# Substitutions in a minibinder against a bacterial CdiI immunity protein domain-containing protein

Target, a CdiI immunity protein domain-containing protein: MSKDTILSKIDSVLLYFHNNSEPMAKTIYDKYFKLKSCIENDNLKYNLINGSVRAYLDAFNDWDNPILGTMGELEKNVALMIESNS

Starting minibinder: SEEEKEKRKRELEREIKKLKKKAPDEVIDEAYAIAAQPGSDFGSAEALARKYGKKDAALAYKILVLKLKKQGKEESAKYYEKILKKLEKLPEQ

Predicted structure:
Amino acid sequence: MSKDTILSKIDSVLLYFHNNSEPMAKTIYDKYFKLKSCIENDNLKYNLINGSVRAYLDAFNDWDNPILGTMGELEKNVALMIESNS
Amino acid sequence: SEEEKEKRKRELEREIKKLKKKAPDEVIDEAYAIAAQPGSDFGSAEALARKYGKKDAALAYKILVLKLKKQGKEESAKYYEKILKKLEKLPEQ
């Protein structure tokens, strides 16, 4: 998955959680926002979003939410990006 | 009854917490991320087992199954329970 595609999918997650006042939703938003900044600045060292699907589903119960597929894709591809940068 | 359903949910949550102590968080996290993606199948679960070992992958999928049961997602739970049984049949090597 390309860097541009990863950034585009991060934007989709940020848009989905924008202005959501639920504490876990805010936590997810902040992690994805920081991730975007790290990628844009070539300062990606850790998978900041790892475990975000599980965190979401521990807090909410809508397993069929389409944003979860995007989040799961990103968890995998960010980990691969980090591995390729080592 | 509603009381029996609530008691069952609490029993499932207790079992989930017990299993979470046995499996590394990273394996559980990755199992959730895999299952959230469209088209997750046994191949994805087998890859997880290859990466982390059969025992930890099976624990992670068991946690997933129990979570789905707790949420009332019985058809999804049955689907992943079939995958779990295939994982458990993999050779230890």

All structures and binding outcomes here were computed predictions, and none was measured experimentally.

## Helix 4 and target Trp63

The first candidate made three substitutions in the binder: Leu68→Ile in helix 4, Gly72→Glu in the following loop and Ser76→Ala in helix 5. Leu68 had rested against target Trp63, while the other two had no consistent partner on the target. Together they were predicted to strengthen binding, and this became the working design.

Ile68 kept the contact with target Trp63, and Ala76 just grazed that residue. Binder Tyr32 left target Trp63 and, along with binder Ala36, reached target Val53, while binder Gln37 gained a hydrogen bond to the backbone of target Gly72. The binder may have settled into a closer fit, though no single substitution could be credited.

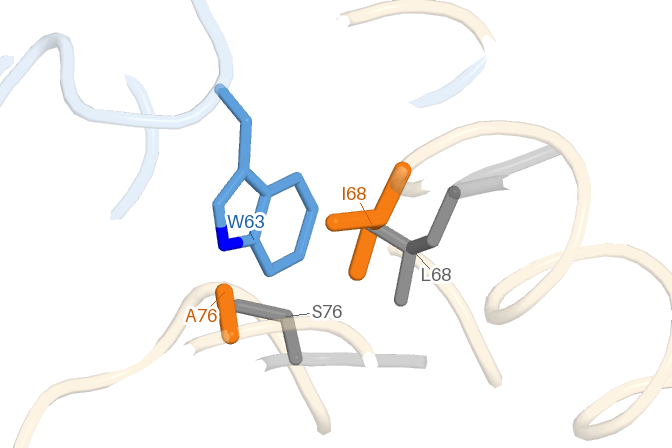
Leu68→Ile and Ser76→Ala beside target Trp63, with old side chains in gray, new ones in orange and the target's residues in blue. Throughout, dashed lines are the polar contacts of just the one model drawn; the text goes by what most predictions agree on, which may be fewer bonds.

Next came Lys62→Leu, at a binder helix 4 position with no lasting target contact. Predicted binding weakened sharply, and the substitution was dropped. Leu62 did not engage the target either, yet binder Tyr32 shifted from target Val53 back to Trp63, and binder Ala33 lost target Glu75. Replacing a charge with a hydrophobic group may have altered how the binder's helices sat, but the contacts gave no direct explanation.

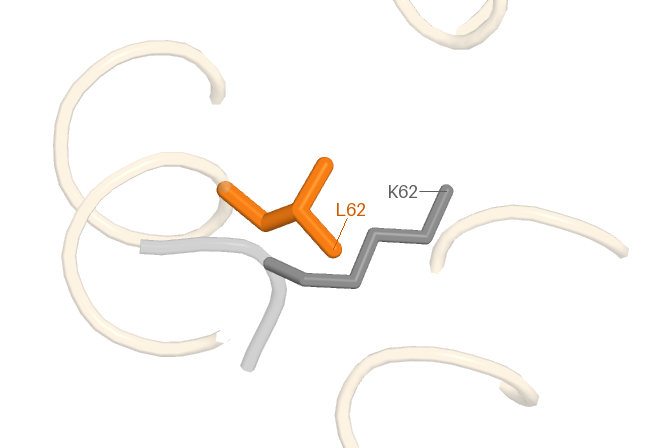
Lys62→Leu, with no target residue near enough to be drawn.

## Helix 2 and target Arg54

Tyr32→Trp enlarged a ring on binder helix 2 that had lain against target Val53, Arg54 and Leu57. It was predicted to strengthen binding and was carried forward. Trp32 held target Arg54 and Leu57 but not Val53, and binder Asp25 gained close contact with that arginine. The broader indole plausibly covered the leucine and the arginine's long side chain more fully.

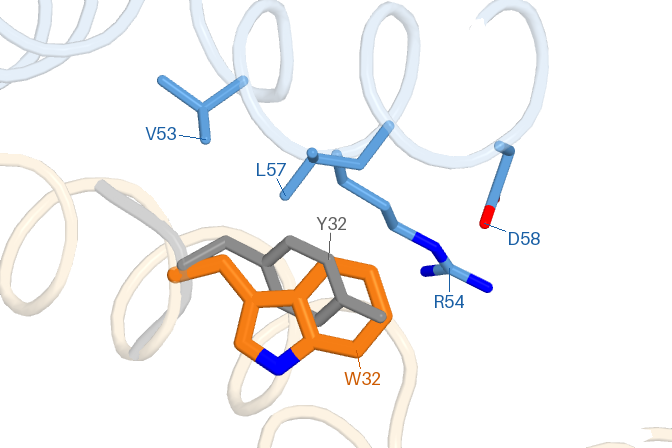
Tyr32→Trp with target Val53, Arg54, Leu57 and Asp58.

The following candidate combined Ile28→Lys, Ala36→Leu and Gln71→Arg. On binder helix 2, Ile28 had touched target Arg54, and Ala36 target Val53 and Leu68. On helix 4, Gln71 had met target Asn61 and hydrogen-bonded to the backbone of target Trp63. The set was predicted to weaken binding greatly and was discarded. The binder could no longer be placed reliably. A lysine beside an arginine could cause repulsion, and a leucine in an alanine's space could cause crowding, but these effects were not separated.

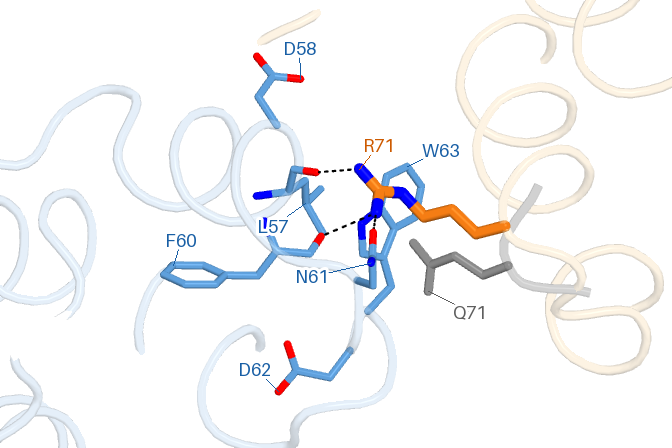
Gln71→Arg near target Leu57, Asp58, Asn61 and Trp63.

Asp29→Tyr replaced a binder helix 2 carboxylate that had touched target Gly51 and formed a salt bridge with target Arg54. Modelled binding became far weaker, so Asp29 stayed. No dependable arrangement of the complex emerged. The likely cost was the lost charge pair, perhaps compounded by a bulky ring close to the target's backbone.

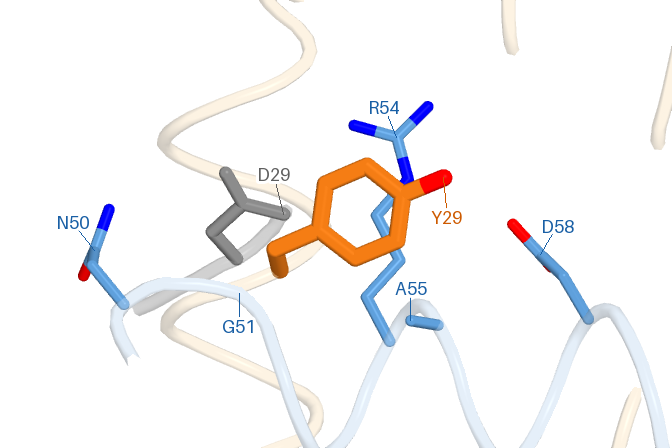
Asp29→Tyr, overlaid on the earlier design's pose, near target Asn50, Gly51 and Arg54.

## The nonpolar surface around target Leu57, Trp63 and Leu68

Lys67→Arg and Lys70→Gln in binder helix 4 were tried with Tyr80→Ile in helix 5. Lys67 had paired with target Asp58 and lain along target Leu57, hydrogen-bonding to its backbone. Lys70 had no regular partner, and Tyr80 had touched target Trp63. The prediction was a severe weakening of binding, and the working design stood. With the docking uncertain, new contacts could not be read. Either arginine's different geometry or the missing aromatic ring could have been responsible.

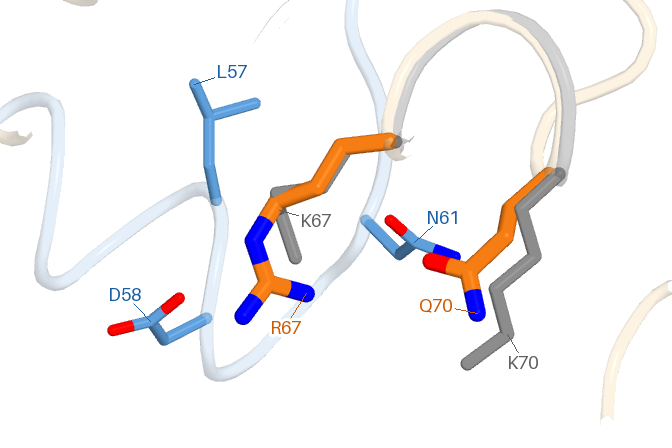
Lys67→Arg and Lys70→Gln, overlaid on the earlier design's pose, with target Leu57, Asp58 and Asn61.

Leu64→Phe changed a binder helix 4 residue that had leaned on target Trp63. This was predicted to weaken binding substantially and was not kept. Phe64 met target Leu57 instead, while binder Ala36, Gln37 and Pro38 lost interactions with target Val53, Gly72 and Gly69, respectively. The larger, rigid ring probably pushed that stretch of the binder out of position.

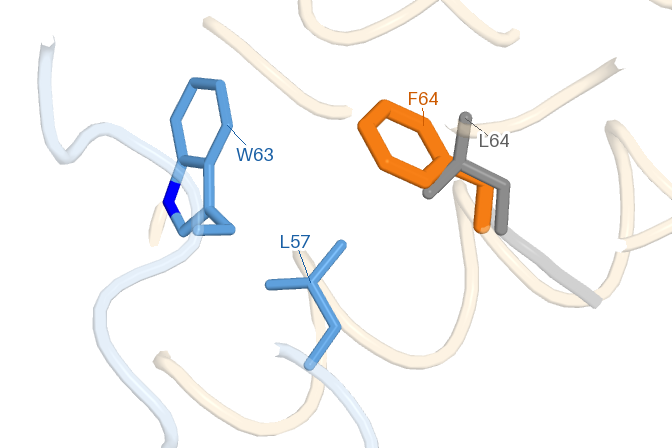
Leu64→Phe with target Leu57 and Trp63.

Ala36→Thr altered the small residue on binder helix 2 that had nestled against target Val53 and Leu68. Binding was expected to weaken drastically, and alanine was retained. The complex had no trustworthy geometry. Threonine adds bulk and a hydroxyl and suits helices less well. A tight space here would fit both this result and the earlier candidate containing Leu36.

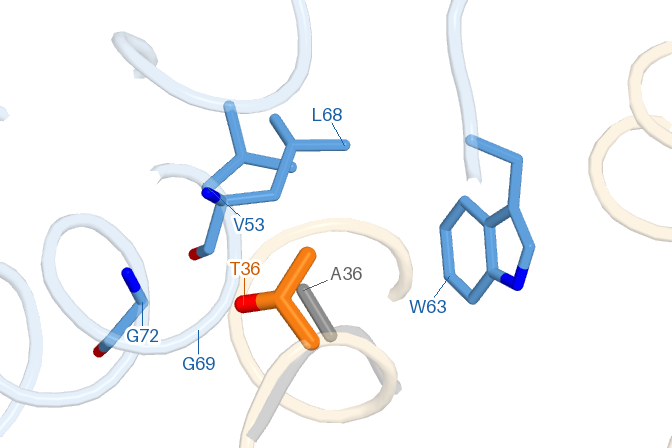
Ala36→Thr, overlaid on the earlier design's pose, among target Val53, Trp63, Leu68 and Gly72.

Tyr80→Arg exchanged the binder helix 5 ring that had contacted target Trp63 for a flexible cation. Predicted binding was much weaker, so the working design kept Tyr80. The binder's position became uncertain. Although arginine can stack on tryptophan, this site seemed to prefer an aromatic ring, which would also fit the candidate containing Ile80.

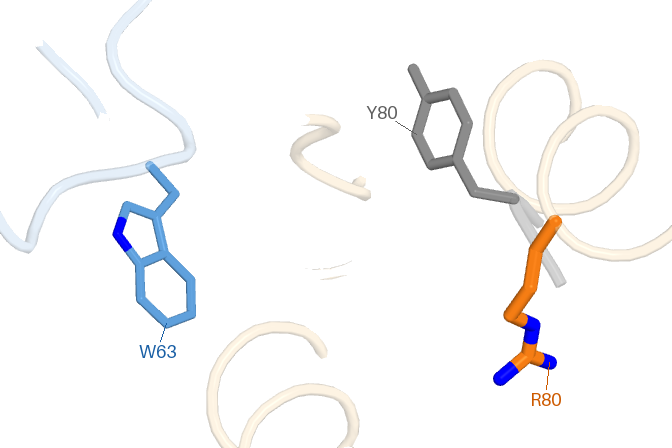
Tyr80→Arg beside target Trp63.

## Across the face, from target Arg54 to Glu75

Lys20→Glu in binder helix 1 came with Trp32→Tyr and, in helix 4, Lys69→Glu. Lys20 had formed a salt bridge with target Asp58, Trp32 had covered target Arg54 and Leu57, and Lys69 had made no persistent contact. The combination was predicted to strengthen binding and became the working design.

Glu20 paired with target Arg54, despite lying near the like-charged target Asp58, and Tyr32 regained target Val53. Binder Asp25 and Lys67 lost backbone hydrogen bonds. The new salt bridge was a plausible source of the gain. Since tryptophan had earlier beaten tyrosine as a lone substitution, this result did not establish tyrosine as the better ring.

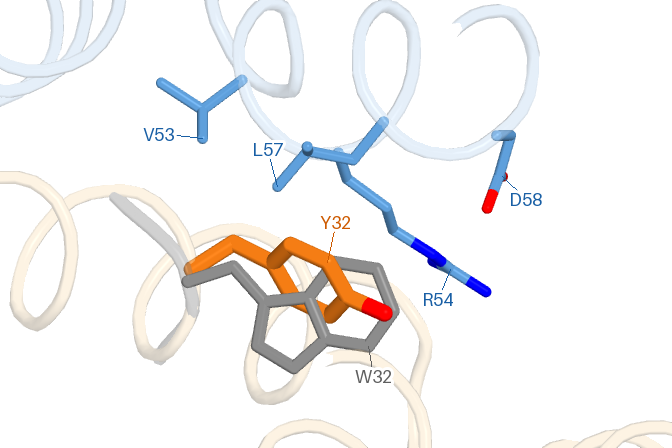
Trp32→Tyr with target Val53, Arg54, Leu57 and Asp58.

Another candidate carried Asp25→Pro, Gln37→Thr and Ile68→Leu. Binder Asp25 in helix 2 had paired with target Arg54, and binder Ile68 had touched target Trp63. The binder's loop residue Gln37 had contacted target Gly72 and Glu73, hydrogen-bonding to the glycine's backbone. These substitutions were predicted to weaken binding and were set aside. Pro25 only brushed target Arg54, Thr37 reached only target Glu73, and binder Leu68 still met target Trp63. Losing the salt bridge and glutamine's longer reach probably contributed.

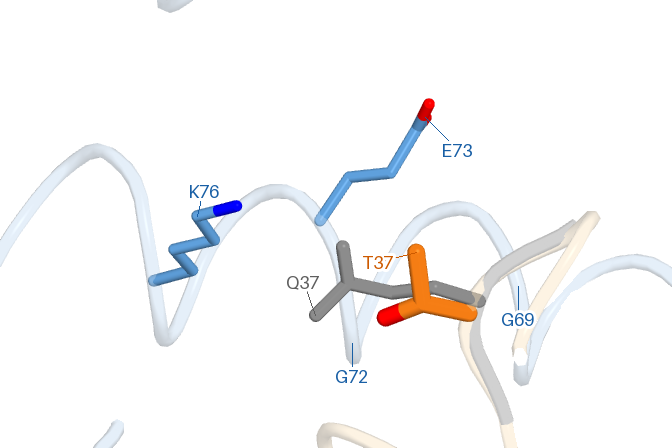
Gln37→Thr near target Gly69, Gly72, Glu73 and Lys76.

Tyr32→Gln, Ala33→Thr and Gln71→Leu were then tried together in the binder. Tyr32 had covered target Val53, Arg54 and Leu57, and its neighbor Ala33 had touched target Glu75. Gln71 had met target Asn61 and hydrogen-bonded to the backbone of target Asp62 and Trp63. Computed binding weakened greatly, and none was adopted. No reliable placement was found. Removing the ring and the hydrogen-bonding amide could each have been costly, but their shares were unknown.

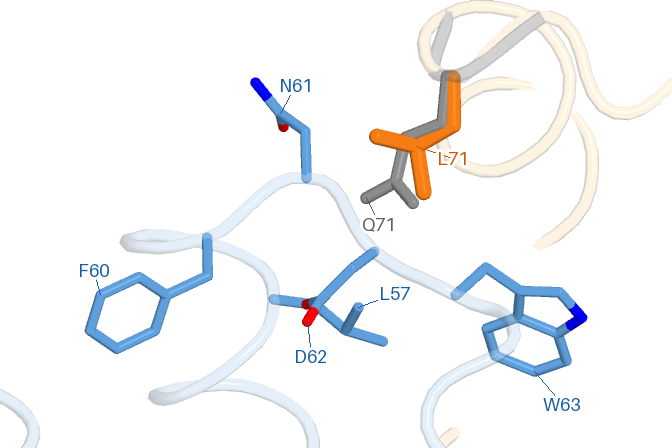
Gln71→Leu, overlaid on the earlier design's pose, beside target Asn61, Asp62 and Trp63.

The next set was Asp56→Lys, Gln71→Arg and Glu72→Gly, in binder helix 4 and the loop after it. Of these, only Gln71 had consistently engaged the target, along its Asn61 to Trp63 loop. A large weakening of binding was predicted, leaving the working design unchanged. Arg71 still touched target Asn61 but now hydrogen-bonded to the backbone of target Leu57 and Asp58. Binder Ala33 and Gln37 lost target Glu75 and Gly72, respectively. The longer arginine may have shifted the binder, although a more flexible loop or the charge reversal could also have mattered.

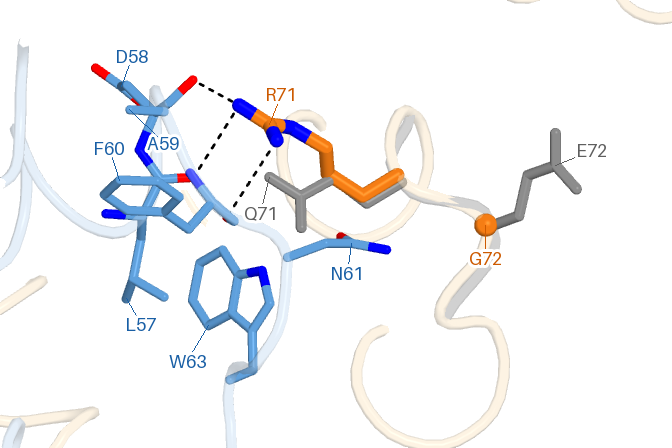
Gln71→Arg and Glu72→Gly, with the old binder overlaid on the new pose, near target Leu57, Asp58, Asn61 and Trp63.

Ala33→Pro, Ala36→Glu and Ala76→Tyr replaced three binder alanines. The first had touched target Glu75, the second target Val53 and Leu68, and the third had skimmed target Trp63. Together they were predicted to weaken binding severely and were rejected. The modelled complex was too uncertain to interpret. Proline could have distorted helix 2, glutamate would have brought charge to a nonpolar spot, and tyrosine may not have fitted.

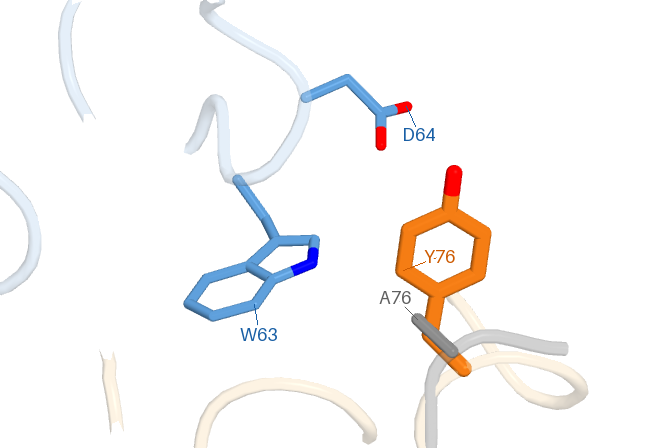
Ala76→Tyr, overlaid on the earlier design's pose, near target Trp63 and Asp64.

## The loop after helix 2, and helix 1

Pro38→Val changed a binder loop residue that had rested on target Gly69 and Glu73. Predicted binding was essentially unchanged, and the working design kept proline. Val38 had no sustained contact with the target, suggesting that the proline's contacts contributed little.

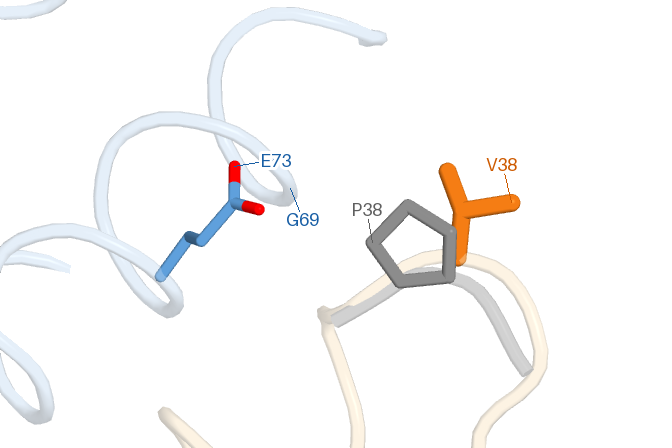
Pro38→Val with target Gly69 and Glu73.

Glu20→Gly removed the binder helix 1 side chain that had paired with target Arg54 near target Asp58. It was predicted to weaken binding sharply and was not kept. The binder no longer docked in a well-defined way. Because lysine had been tolerated here, losing the arginine pairing was probably not the whole cause. Glycine can form neither residue's salt bridge and also tends to destabilize helices.

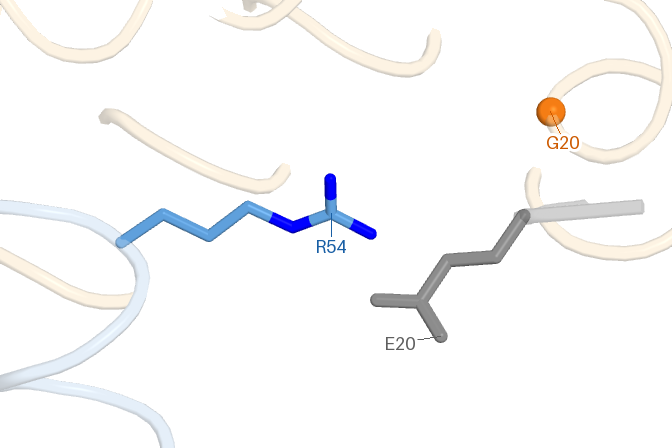
Glu20→Gly, overlaid on the earlier design's pose, beside target Arg54.

## The whole interface

The best design carried Lys20→Glu, Leu68→Ile, Lys69→Glu, Gly72→Glu and Ser76→Ala. It was predicted to bind far more strongly than the starting minibinder, with a confidently modelled interface.

Final design: SEEEKEKRKRELEREIKKLEKKAPDEVIDEAYAIAAQPGSDFGSAEALARKYGKKDAALAYKILVLKIEKQEKEEAAKYYEKILKKLEKLPEQ

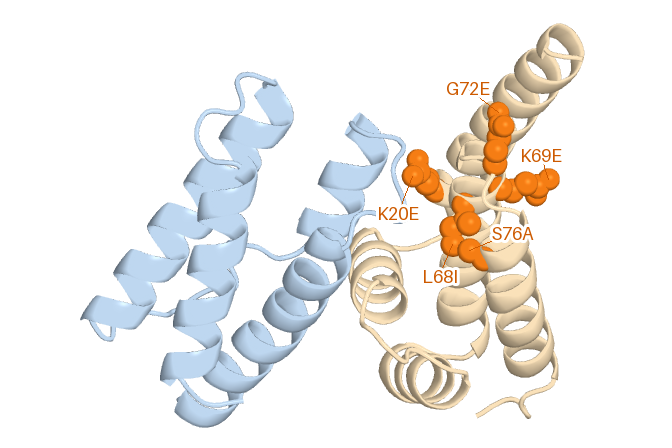
The final complex, with the target in pale blue, the binder in pale orange and side chains that differ from the start as orange spheres.

The predictions favored surrounding target Arg54 with acidic binder residues (Glu20, Asp25 and Asp29), supported by nonpolar Ile28 and an aromatic ring at position 32 that also covered target Leu57. Around target Trp63, they favored aliphatic binder residues at 64 and 68 and tyrosine at 80. Against target Val53 and Leu68, the small binder Ala36 was preferred. Binder Gln37 and Gln71 supplied hydrogen bonds to the target's backbone, while binder Lys67 and Lys73 paired with target Asp58 and Asp64, though none of these four was tested alone.

The single substitutions argued against extra bulk at binder positions 36 and 64, trading the acid at 29 for a ring, arginine at 80 and glycine at 20. They also disfavored leucine at binder position 62, where the predictions preferred lysine even though it had no lasting contact with the target.